Antibody Fv recognition of Nocardia recombination endonuclease VII

Target sequence: MHRYGITRDQYEQLYDQQGGICRICGHPPEGRPLVVDHCHLSDPVRVRALLCANCNAALGLLREDPAVMVRAAEYIGSQLAA

Starting Fv, with heavy (HC) and light (LC) chains each numbered sequentially: VH: QVQLQESGPGLVKPSETLSLTCTVSGGSVGARFYTWGWIRQPPGKGLEWIGSIFNNKVLNYNPSLKSRVTISVDTSKNQFSLKMNSMTAADTAVYYCARDSDNDYFYFGDDYDLYFAYWGQGTLVTVSS VL: QSALTQPPSVSGAPGQRVAISCTGSSADFESFGGIHWYQQLPRTAPKLLIYGGDERPSGVPDRFSGSQSGTSASLVITGLQPEDEADYFCQSFDNTRDAAVFGTGTKVTVL

This is the structural model for those sequences.
Amino acid sequence: MHRYGITRDQYEQLYDQQGGICRICGHPPEGRPLVVDHCHLSDPVRVRALLCANCNAALGLLREDPAVMVRAAEYIGSQLAA
Amino acid sequence: QVQLQESGPGLVKPSETLSLTCTVSGGSVGARFYTWGWIRQPPGKGLEWIGSIFNNKVLNYNPSLKSRVTISVDTSKNQFSLKMNSMTAADTAVYYCARDSDNDYFYFGDDYDLYFAYWGQGTLVTVSS
Amino acid sequence: QSALTQPPSVSGAPGQRVAISCTGSSADFESFGGIHWYQQLPRTAPKLLIYGGDERPSGVPDRFSGSQSGTSASLVITGLQPEDEADYFCQSFDNTRDAAVFGTGTKVTVL
């Protein structure tokens, strides 16, 4: 069965637009290529960007919930200020 | 059609460094978004992945070998290379270079999938005094 | 280090069907990608035979087929030919350890 993805030309275009780095953390990938991130909420499914494996996993672990991500950032920030 | 050929010494003394080169023809080692790898096979035994390099930049090594392995690319010679330090008799094997498929498609999410569609013919490296 | 387990050998007469299993633990297998298969004829390099569990590269006869389910995969050879006598290895990529992992290998003998 066909899996969802993008063509090599589309991958190359995203890669070049991002300068070869993860769209979230800004670091080049390590160990694995940048992965293709997408939005399941849109119809049709929309490609968002290329991410490193860690950032892609982090989005999933936080359920892609922006409110949770904001609270996580605030939590860490309050610990640094203490 | 991409073709690969291993070259290097067939005999290495214990504790010395193995240096192998894979010469690529029918394609470019500098072509983007391909993975080039090294695999070995001790005589009469199975295959062991040593490591790989994706897009000439992203290195990945077998954790059991990582401390003594280096893979590099020389685009001017259309070659990629393996160096393995501190060779022992257990490192005696046929060494293969390889490349992944002509995959025209990249899948969403965490679906990274590495397999080798093109192989060199292999070169036997014996570690002996 | 995790390995993919294969039977050491299988055998069959010309024209028969043989199957080779490739299994891992459920904990390790959940991080693995598709299962790929290689044929290694005597004294030759491995040749990609099946990729992604069930896809055949151009030039591989359709008597070779693959399937994958749960913690296991299978390579099936129908219409066994004398030239199919070889070693067969499964392989996957472990996305947790970022490592390619080969199976233990199966020798197919044609009787």

All structures here were computed, and every outcome is a prediction drawn from them rather than a measurement.

1. The first candidate combined HC Arg32Thr, Phe54His and Tyr107Gln. In CDR-H1, Arg32 had formed salt bridges with target Glu12 and Asp16 and a backbone hydrogen bond to target Arg8. Phe54 (CDR-H2) had rested on target Pro33, and Tyr107 (CDR-H3) on target Arg3. The combination was predicted to be strongly deleterious relative to the starting design. No reliable pose emerged; lost charge pairing and aromatic packing may both have contributed.

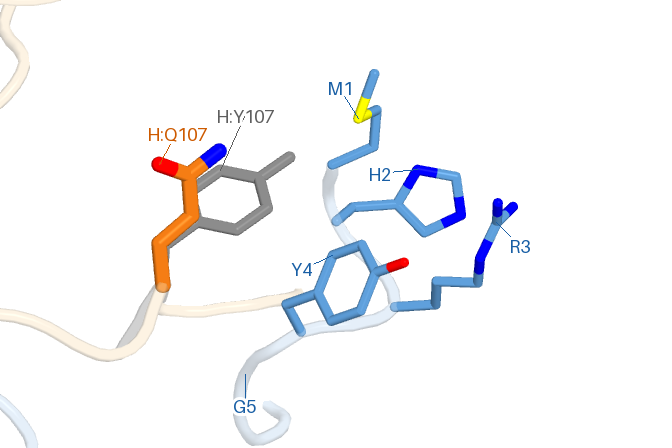
HC Tyr107Gln near target Met1 through Gly5, with the old side chain in gray, the new one in orange and target residues in blue. Here and below, any dashes link polar atoms that lie close in one sampled model; a bond that most other predictions lack is treated as absent in the text.

2. HC Phe108His altered a CDR-H3 residue that lay against target Tyr4, Gly5, Ile6, Val36, His38, Val45 and Val47, with a backbone hydrogen bond to Tyr4. The replacement was predicted to be deleterious. Histidine hydrogen-bonded to target His38 but packed only there and on Val36, suggesting that a smaller, polar ring covered this largely hydrophobic patch less well.

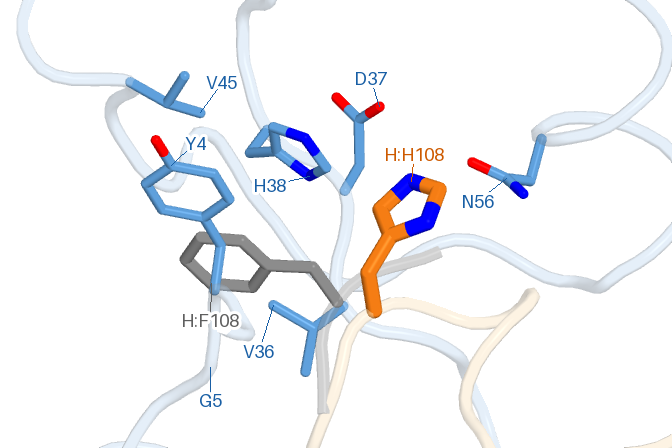
HC Phe108His with target Tyr4, Gly5, Val36 and His38.

3. HC Phe54Val put a small branched side chain in place of the ring on target Pro33. Its predicted effect was neutral, and the starting design remained the running best. Valine still touched the proline, although HC Asn55 lost its hydrogen bond to target Tyr15. Nonpolar contact with Pro33 apparently did not require an aromatic ring.

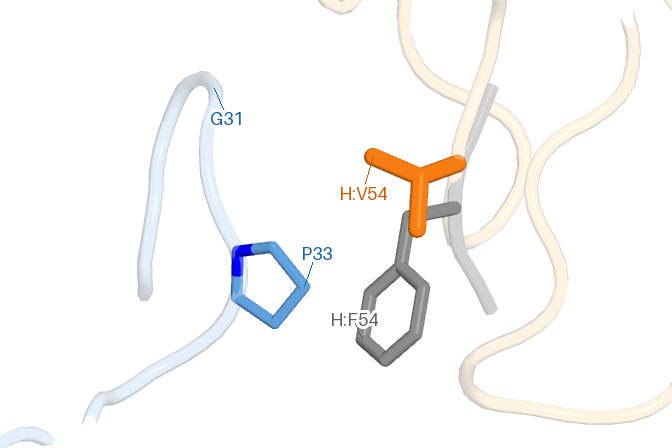
HC Phe54Val beside target Gly31 and Pro33.

4. HC Phe108His returned alongside HC Lys57Ser and Asn103Ser. Lys57 (CDR-H2) had grazed target Tyr15, and Asn103 (CDR-H3) had made a backbone hydrogen bond to target Arg8. This candidate was predicted to be neutral and was not adopted. Ser57 made no lasting contact, Ser103 kept the backbone bond, and His108 hydrogen-bonded to target His38 and the Tyr4 backbone. The accompanying replacements seemed to offset the histidine's cost, though their shares could not be separated.

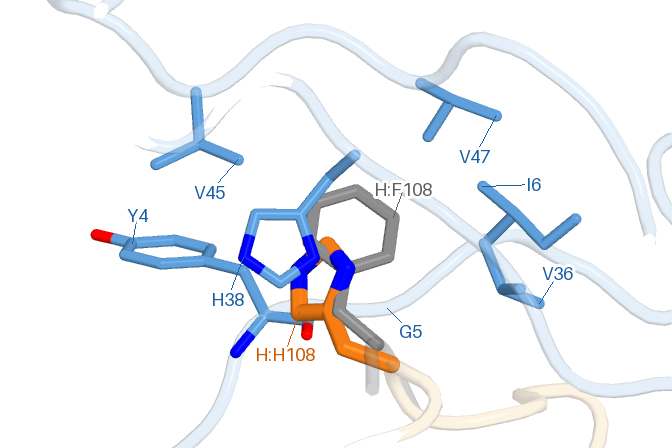
HC Phe108His among target Tyr4, Ile6, Val36, His38 and Val47.

5. HC Phe54Ser placed a small hydroxyl-bearing residue where phenylalanine had met target Pro33. The prediction was deleterious, and the complex could not be modelled with confidence. Since valine had been tolerated, serine probably offered the proline too little nonpolar surface.

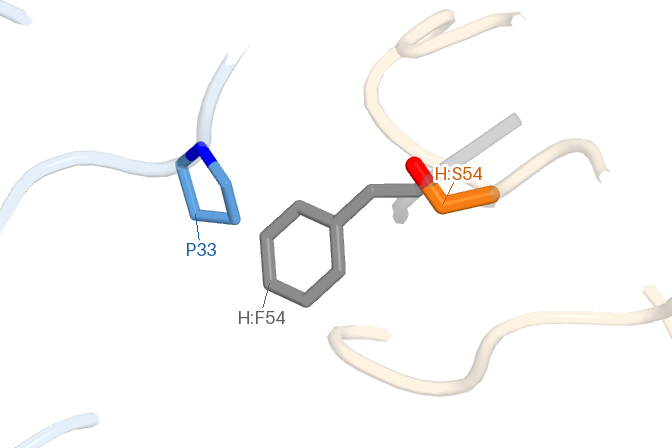
HC Phe54Ser beside target Pro33.

6. LC Gly34Trp added a side chain at a CDR-L1 position with no persistent target contact. It was predicted to be beneficial, and the candidate became the running best. The indole lay against target Met1 and Arg3. Its broad face likely suited their long, flexible side chains, burying surface that glycine could not reach.

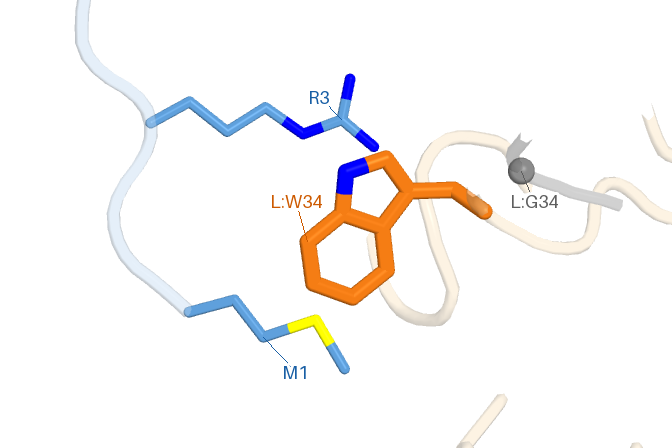
LC Gly34Trp with target Met1 and Arg3.

7. HC Asp104Ser, HC Tyr112Phe and LC Asp54Ser were tried together. In CDR-H3, Asp104 had shared a backbone hydrogen bond with target Arg8, and Tyr112 had packed against target Arg32 and Pro33; LC Asp54 (CDR-L2) had touched target Met1. Against the running best, the set was predicted to be deleterious. Ser104 hydrogen-bonded to Arg8, Phe112 retained only Pro33, and Ser54 lost contact. These losses may have outweighed a new salt bridge from HC Asp100 to target Arg8.

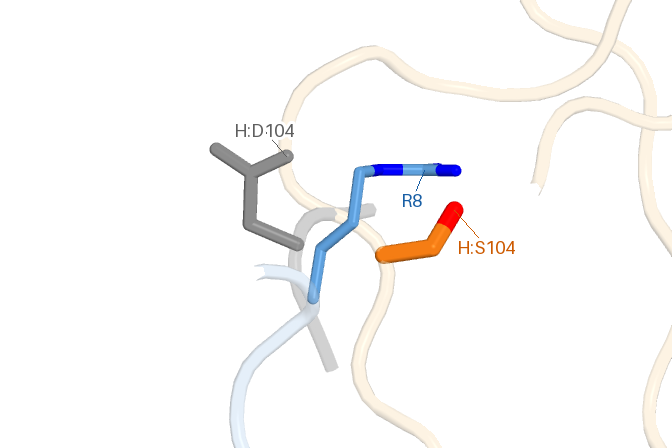
HC Asp104Ser next to target Arg8.

8. HC Phe106Tyr added a hydroxyl to a CDR-H3 ring that contacted target Arg8 and Tyr11 while its backbone paired with target Ile6. This was predicted to be deleterious. Tyrosine preserved those interactions and gained a hydrogen bond to Arg8, while HC Tyr105 slipped off target Ile6. The contacts gave no clear explanation, though burying a hydroxyl can cost more than its bond repays.

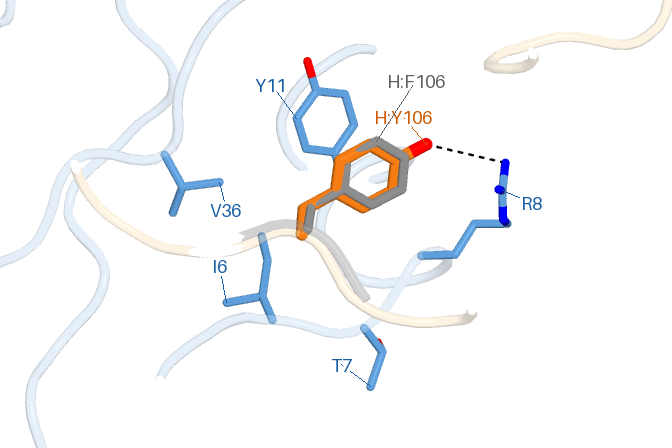
HC Phe106Tyr with target Ile6, Arg8 and Tyr11.

9. HC Asn55Lys exchanged the CDR-H2 amide that hydrogen-bonded to target Tyr15 for a longer, cationic side chain. A deleterious effect was predicted. Lysine only brushed target Tyr15 and Pro29, and HC Val58 left target Glu30 and Gly31. Because candidate 3 had lost the same hydrogen bond without penalty, the wider rearrangement may have mattered more.

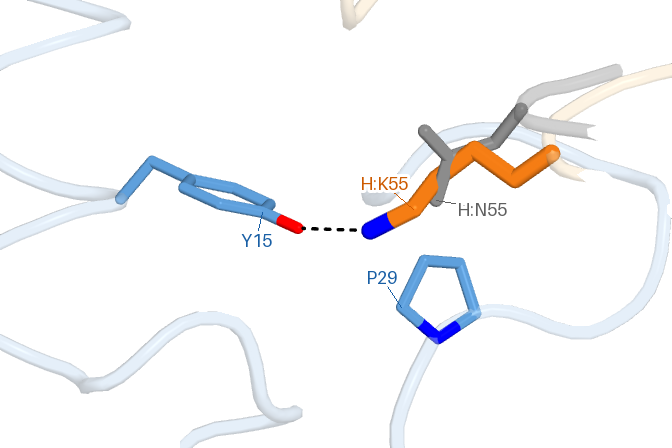
HC Asn55Lys near target Tyr15 and Pro29, with the old binder overlaid on the new pose.

10. HC Tyr112Lys replaced the ring lying against target Arg32 and Pro33. The candidate was predicted to be strongly deleterious. Lysine held no stable contact, probably because it lacked a flat packing surface and brought positive charge toward the arginine.

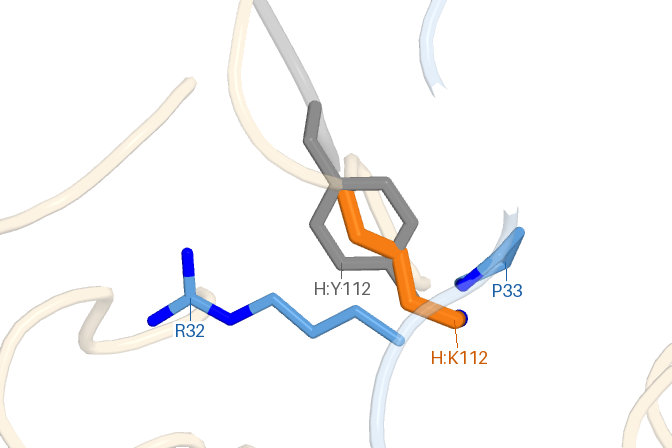
HC Tyr112Lys with target Arg32 and Pro33.

11. HC Asn60Asp introduced a charge in CDR-H2 where asparagine had touched target Gly31. It was predicted to be deleterious. Aspartate disengaged, HC Val58 lost target Glu30 and Gly31, and HC Asn55 lost its bond to target Tyr15. A carboxylate, unable to donate hydrogen bonds, was plausibly a poor partner for backbone carbonyls next to an acidic residue.

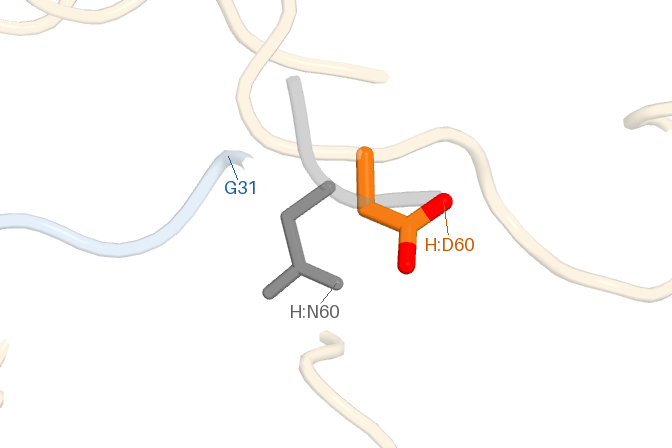
HC Asn60Asp beside target Gly31.

12. HC Tyr107Trp enlarged the CDR-H3 ring that had rested on target Arg3. Predicted to be beneficial, it joined LC Trp34 in a new running best. Trp107 packed on target Pro33 and formed a backbone hydrogen bond with Val36 in a target strand, while LC Asn95 gained contacts with target Arg32. HC Phe108 gave up its backbone bond to target Tyr4, so the benefit likely came from a reseating of the loop.

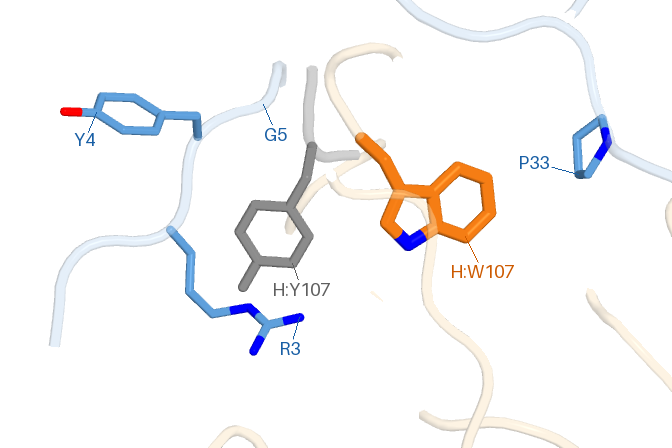
HC Tyr107Trp with target Arg3, Tyr4, Gly5 and Pro33.

13. The next candidate carried HC Phe33Leu, Asn55Ser and Asp111Asn. Phe33 (CDR-H1) had covered Tyr11, Glu12 and Tyr15 on a target helix, Asn55 had hydrogen-bonded to that Tyr15, and Asp111 (CDR-H3) had lightly touched target Tyr4. Together they were predicted to be strongly deleterious. Leucine kept the helix contacts and added target Arg8, Ser55 merely skimmed Tyr15, and Asn111 made no lasting contact. These modest changes did not explain so large a decline.

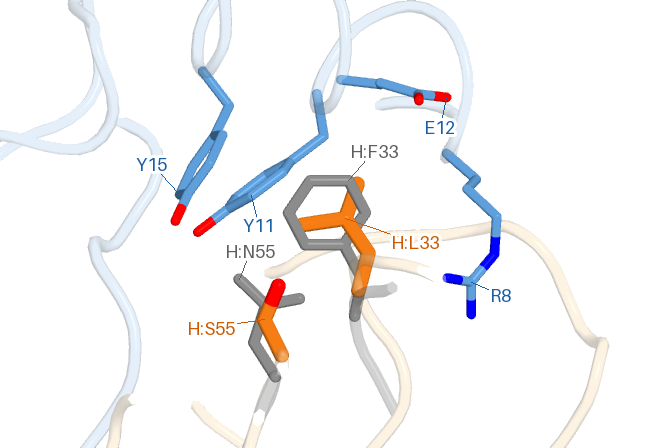
HC Phe33Leu and Asn55Ser with target Arg8, Tyr11, Glu12 and Tyr15.

14. HC Tyr34Trp and Asp102Glu were combined with LC Glu55Asp. Tyr34 (CDR-H1) had packed against target Arg8, Asp102 (CDR-H3) had no regular partner, and LC Glu55 (CDR-L2) had contacted target Met1. The predicted outcome was deleterious. Trp34 stayed on Arg8 and Glu102 remained unengaged, while the shorter LC Asp55 only grazed target Met1 and Arg3. Reduced reach may have contributed, but no replacement was tested alone.

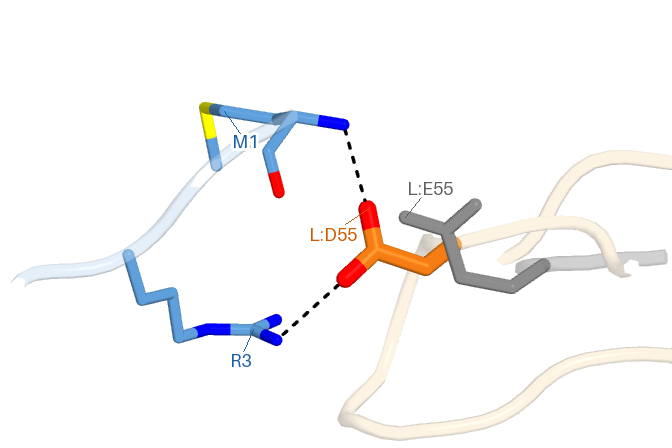
LC Glu55Asp near target Met1 and Arg3.

15. HC Tyr34Arg, Lys57Glu and Asn60Gln changed residues that had, respectively, packed on target Arg8, grazed target Tyr15 and touched target Gly31. The trio was predicted to be beneficial and was carried into the running best. Glu57 hydrogen-bonded to Tyr15, Gln60 hydrogen-bonded to the Gly31 backbone, and HC Val58 reached target Pro29 and Pro33. Arg34, however, sat near the like-charged target Arg8. The CDR-H2 gains may have outweighed that repulsion, but credit belonged only to the combination.

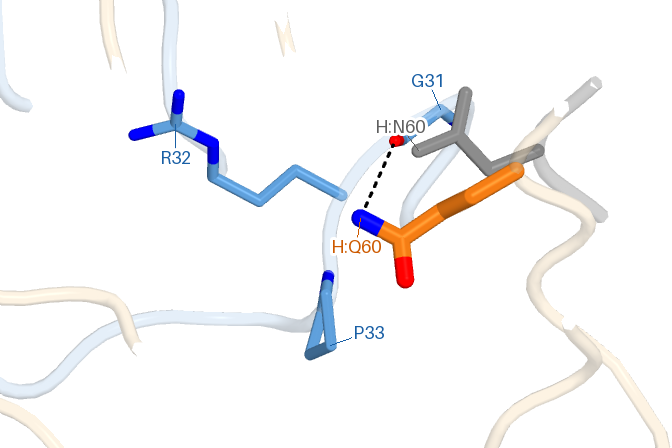
HC Asn60Gln with target Gly31, Arg32 and Pro33.

16. HC Phe54Trp, Tyr105Met and Gly109Trp were introduced together. Phe54 had contacted target Pro33; in CDR-H3, Tyr105 had rested on target His2, and Gly109 had paired with the target Val36 backbone. This candidate was predicted to be deleterious. Trp54 added target Tyr11, Met105 only brushed target Ile6 and Thr7, and Trp109 spread over the patch around target Tyr4, Val36 and His38. Both HC 107 and 109 lost their backbone bonds to Val36, and HC Asp110 approached target Asp37, suggesting that added bulk had displaced the loop.

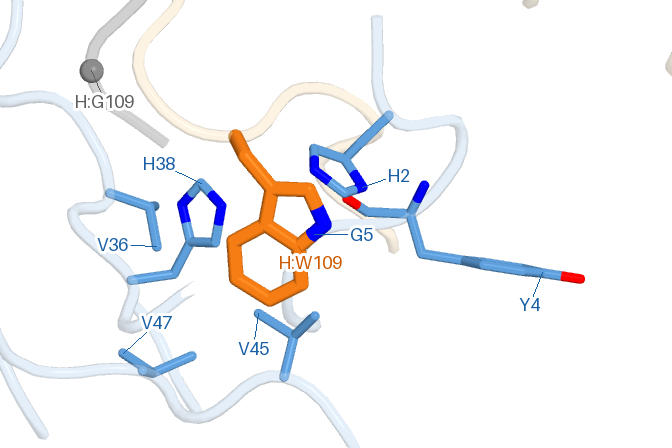
HC Gly109Trp among target Tyr4, Val36, His38 and Val47, with the old binder overlaid on the new pose.

Candidate 15 was the best overall, carrying LC Gly34Trp and HC Tyr34Arg, Lys57Glu, Asn60Gln and Tyr107Trp. It had a confidently modelled interface and was predicted to bind far better than the starting design.

Final sequence: VH: QVQLQESGPGLVKPSETLSLTCTVSGGSVGARFRTWGWIRQPPGKGLEWIGSIFNNEVLQYNPSLKSRVTISVDTSKNQFSLKMNSMTAADTAVYYCARDSDNDYFWFGDDYDLYFAYWGQGTLVTVSS VL: QSALTQPPSVSGAPGQRVAISCTGSSADFESFGWIHWYQQLPRTAPKLLIYGGDERPSGVPDRFSGSQSGTSASLVITGLQPEDEADYFCQSFDNTRDAAVFGTGTKVTVL

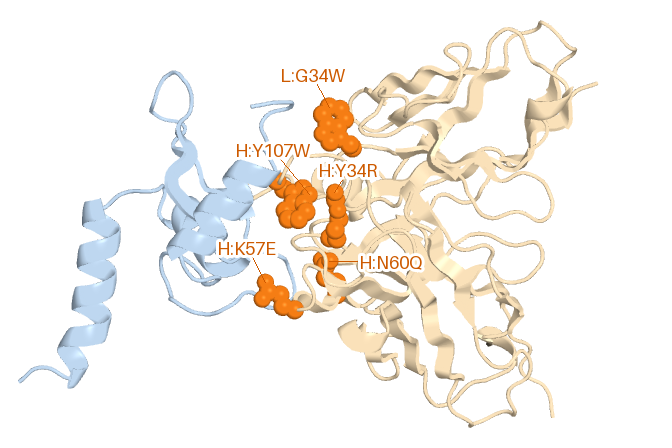
The whole final complex, with the target in pale blue, the binder in pale orange and side chains that differ from the start as orange spheres.

The predictions favored a CDR-H3 whose backbone paired with target Ile6, Arg8 and Val36, and whose aromatic rings covered the neighboring surface. That meant phenylalanine at HC 106 and 108, tryptophan at HC 107, and tyrosine at HC 112 against target Arg32 and Pro33, with glycine retained at HC 109. Tryptophan at LC 34 extended this coverage to the target's N-terminal loop.

Around that core, the favored design kept HC Arg32 opposite target Glu12 and Asp16, and HC Phe33 on the same helix, although neither was varied alone. Target Pro33 called for a nonpolar partner at HC 54, either phenylalanine or valine. Hydrogen-bonding side chains accompanied the best result: HC Asn55 and Glu57 at target Tyr15, and HC Gln60 at the target Gly31 backbone.

The predictions argued most strongly against lysine at HC 112 among single replacements, and also against serine at HC 54, lysine at HC 55, aspartate at HC 60, tyrosine at HC 106 and histidine alone at HC 108. An extra hydrogen bond or a larger side chain did not by itself ensure a predicted gain.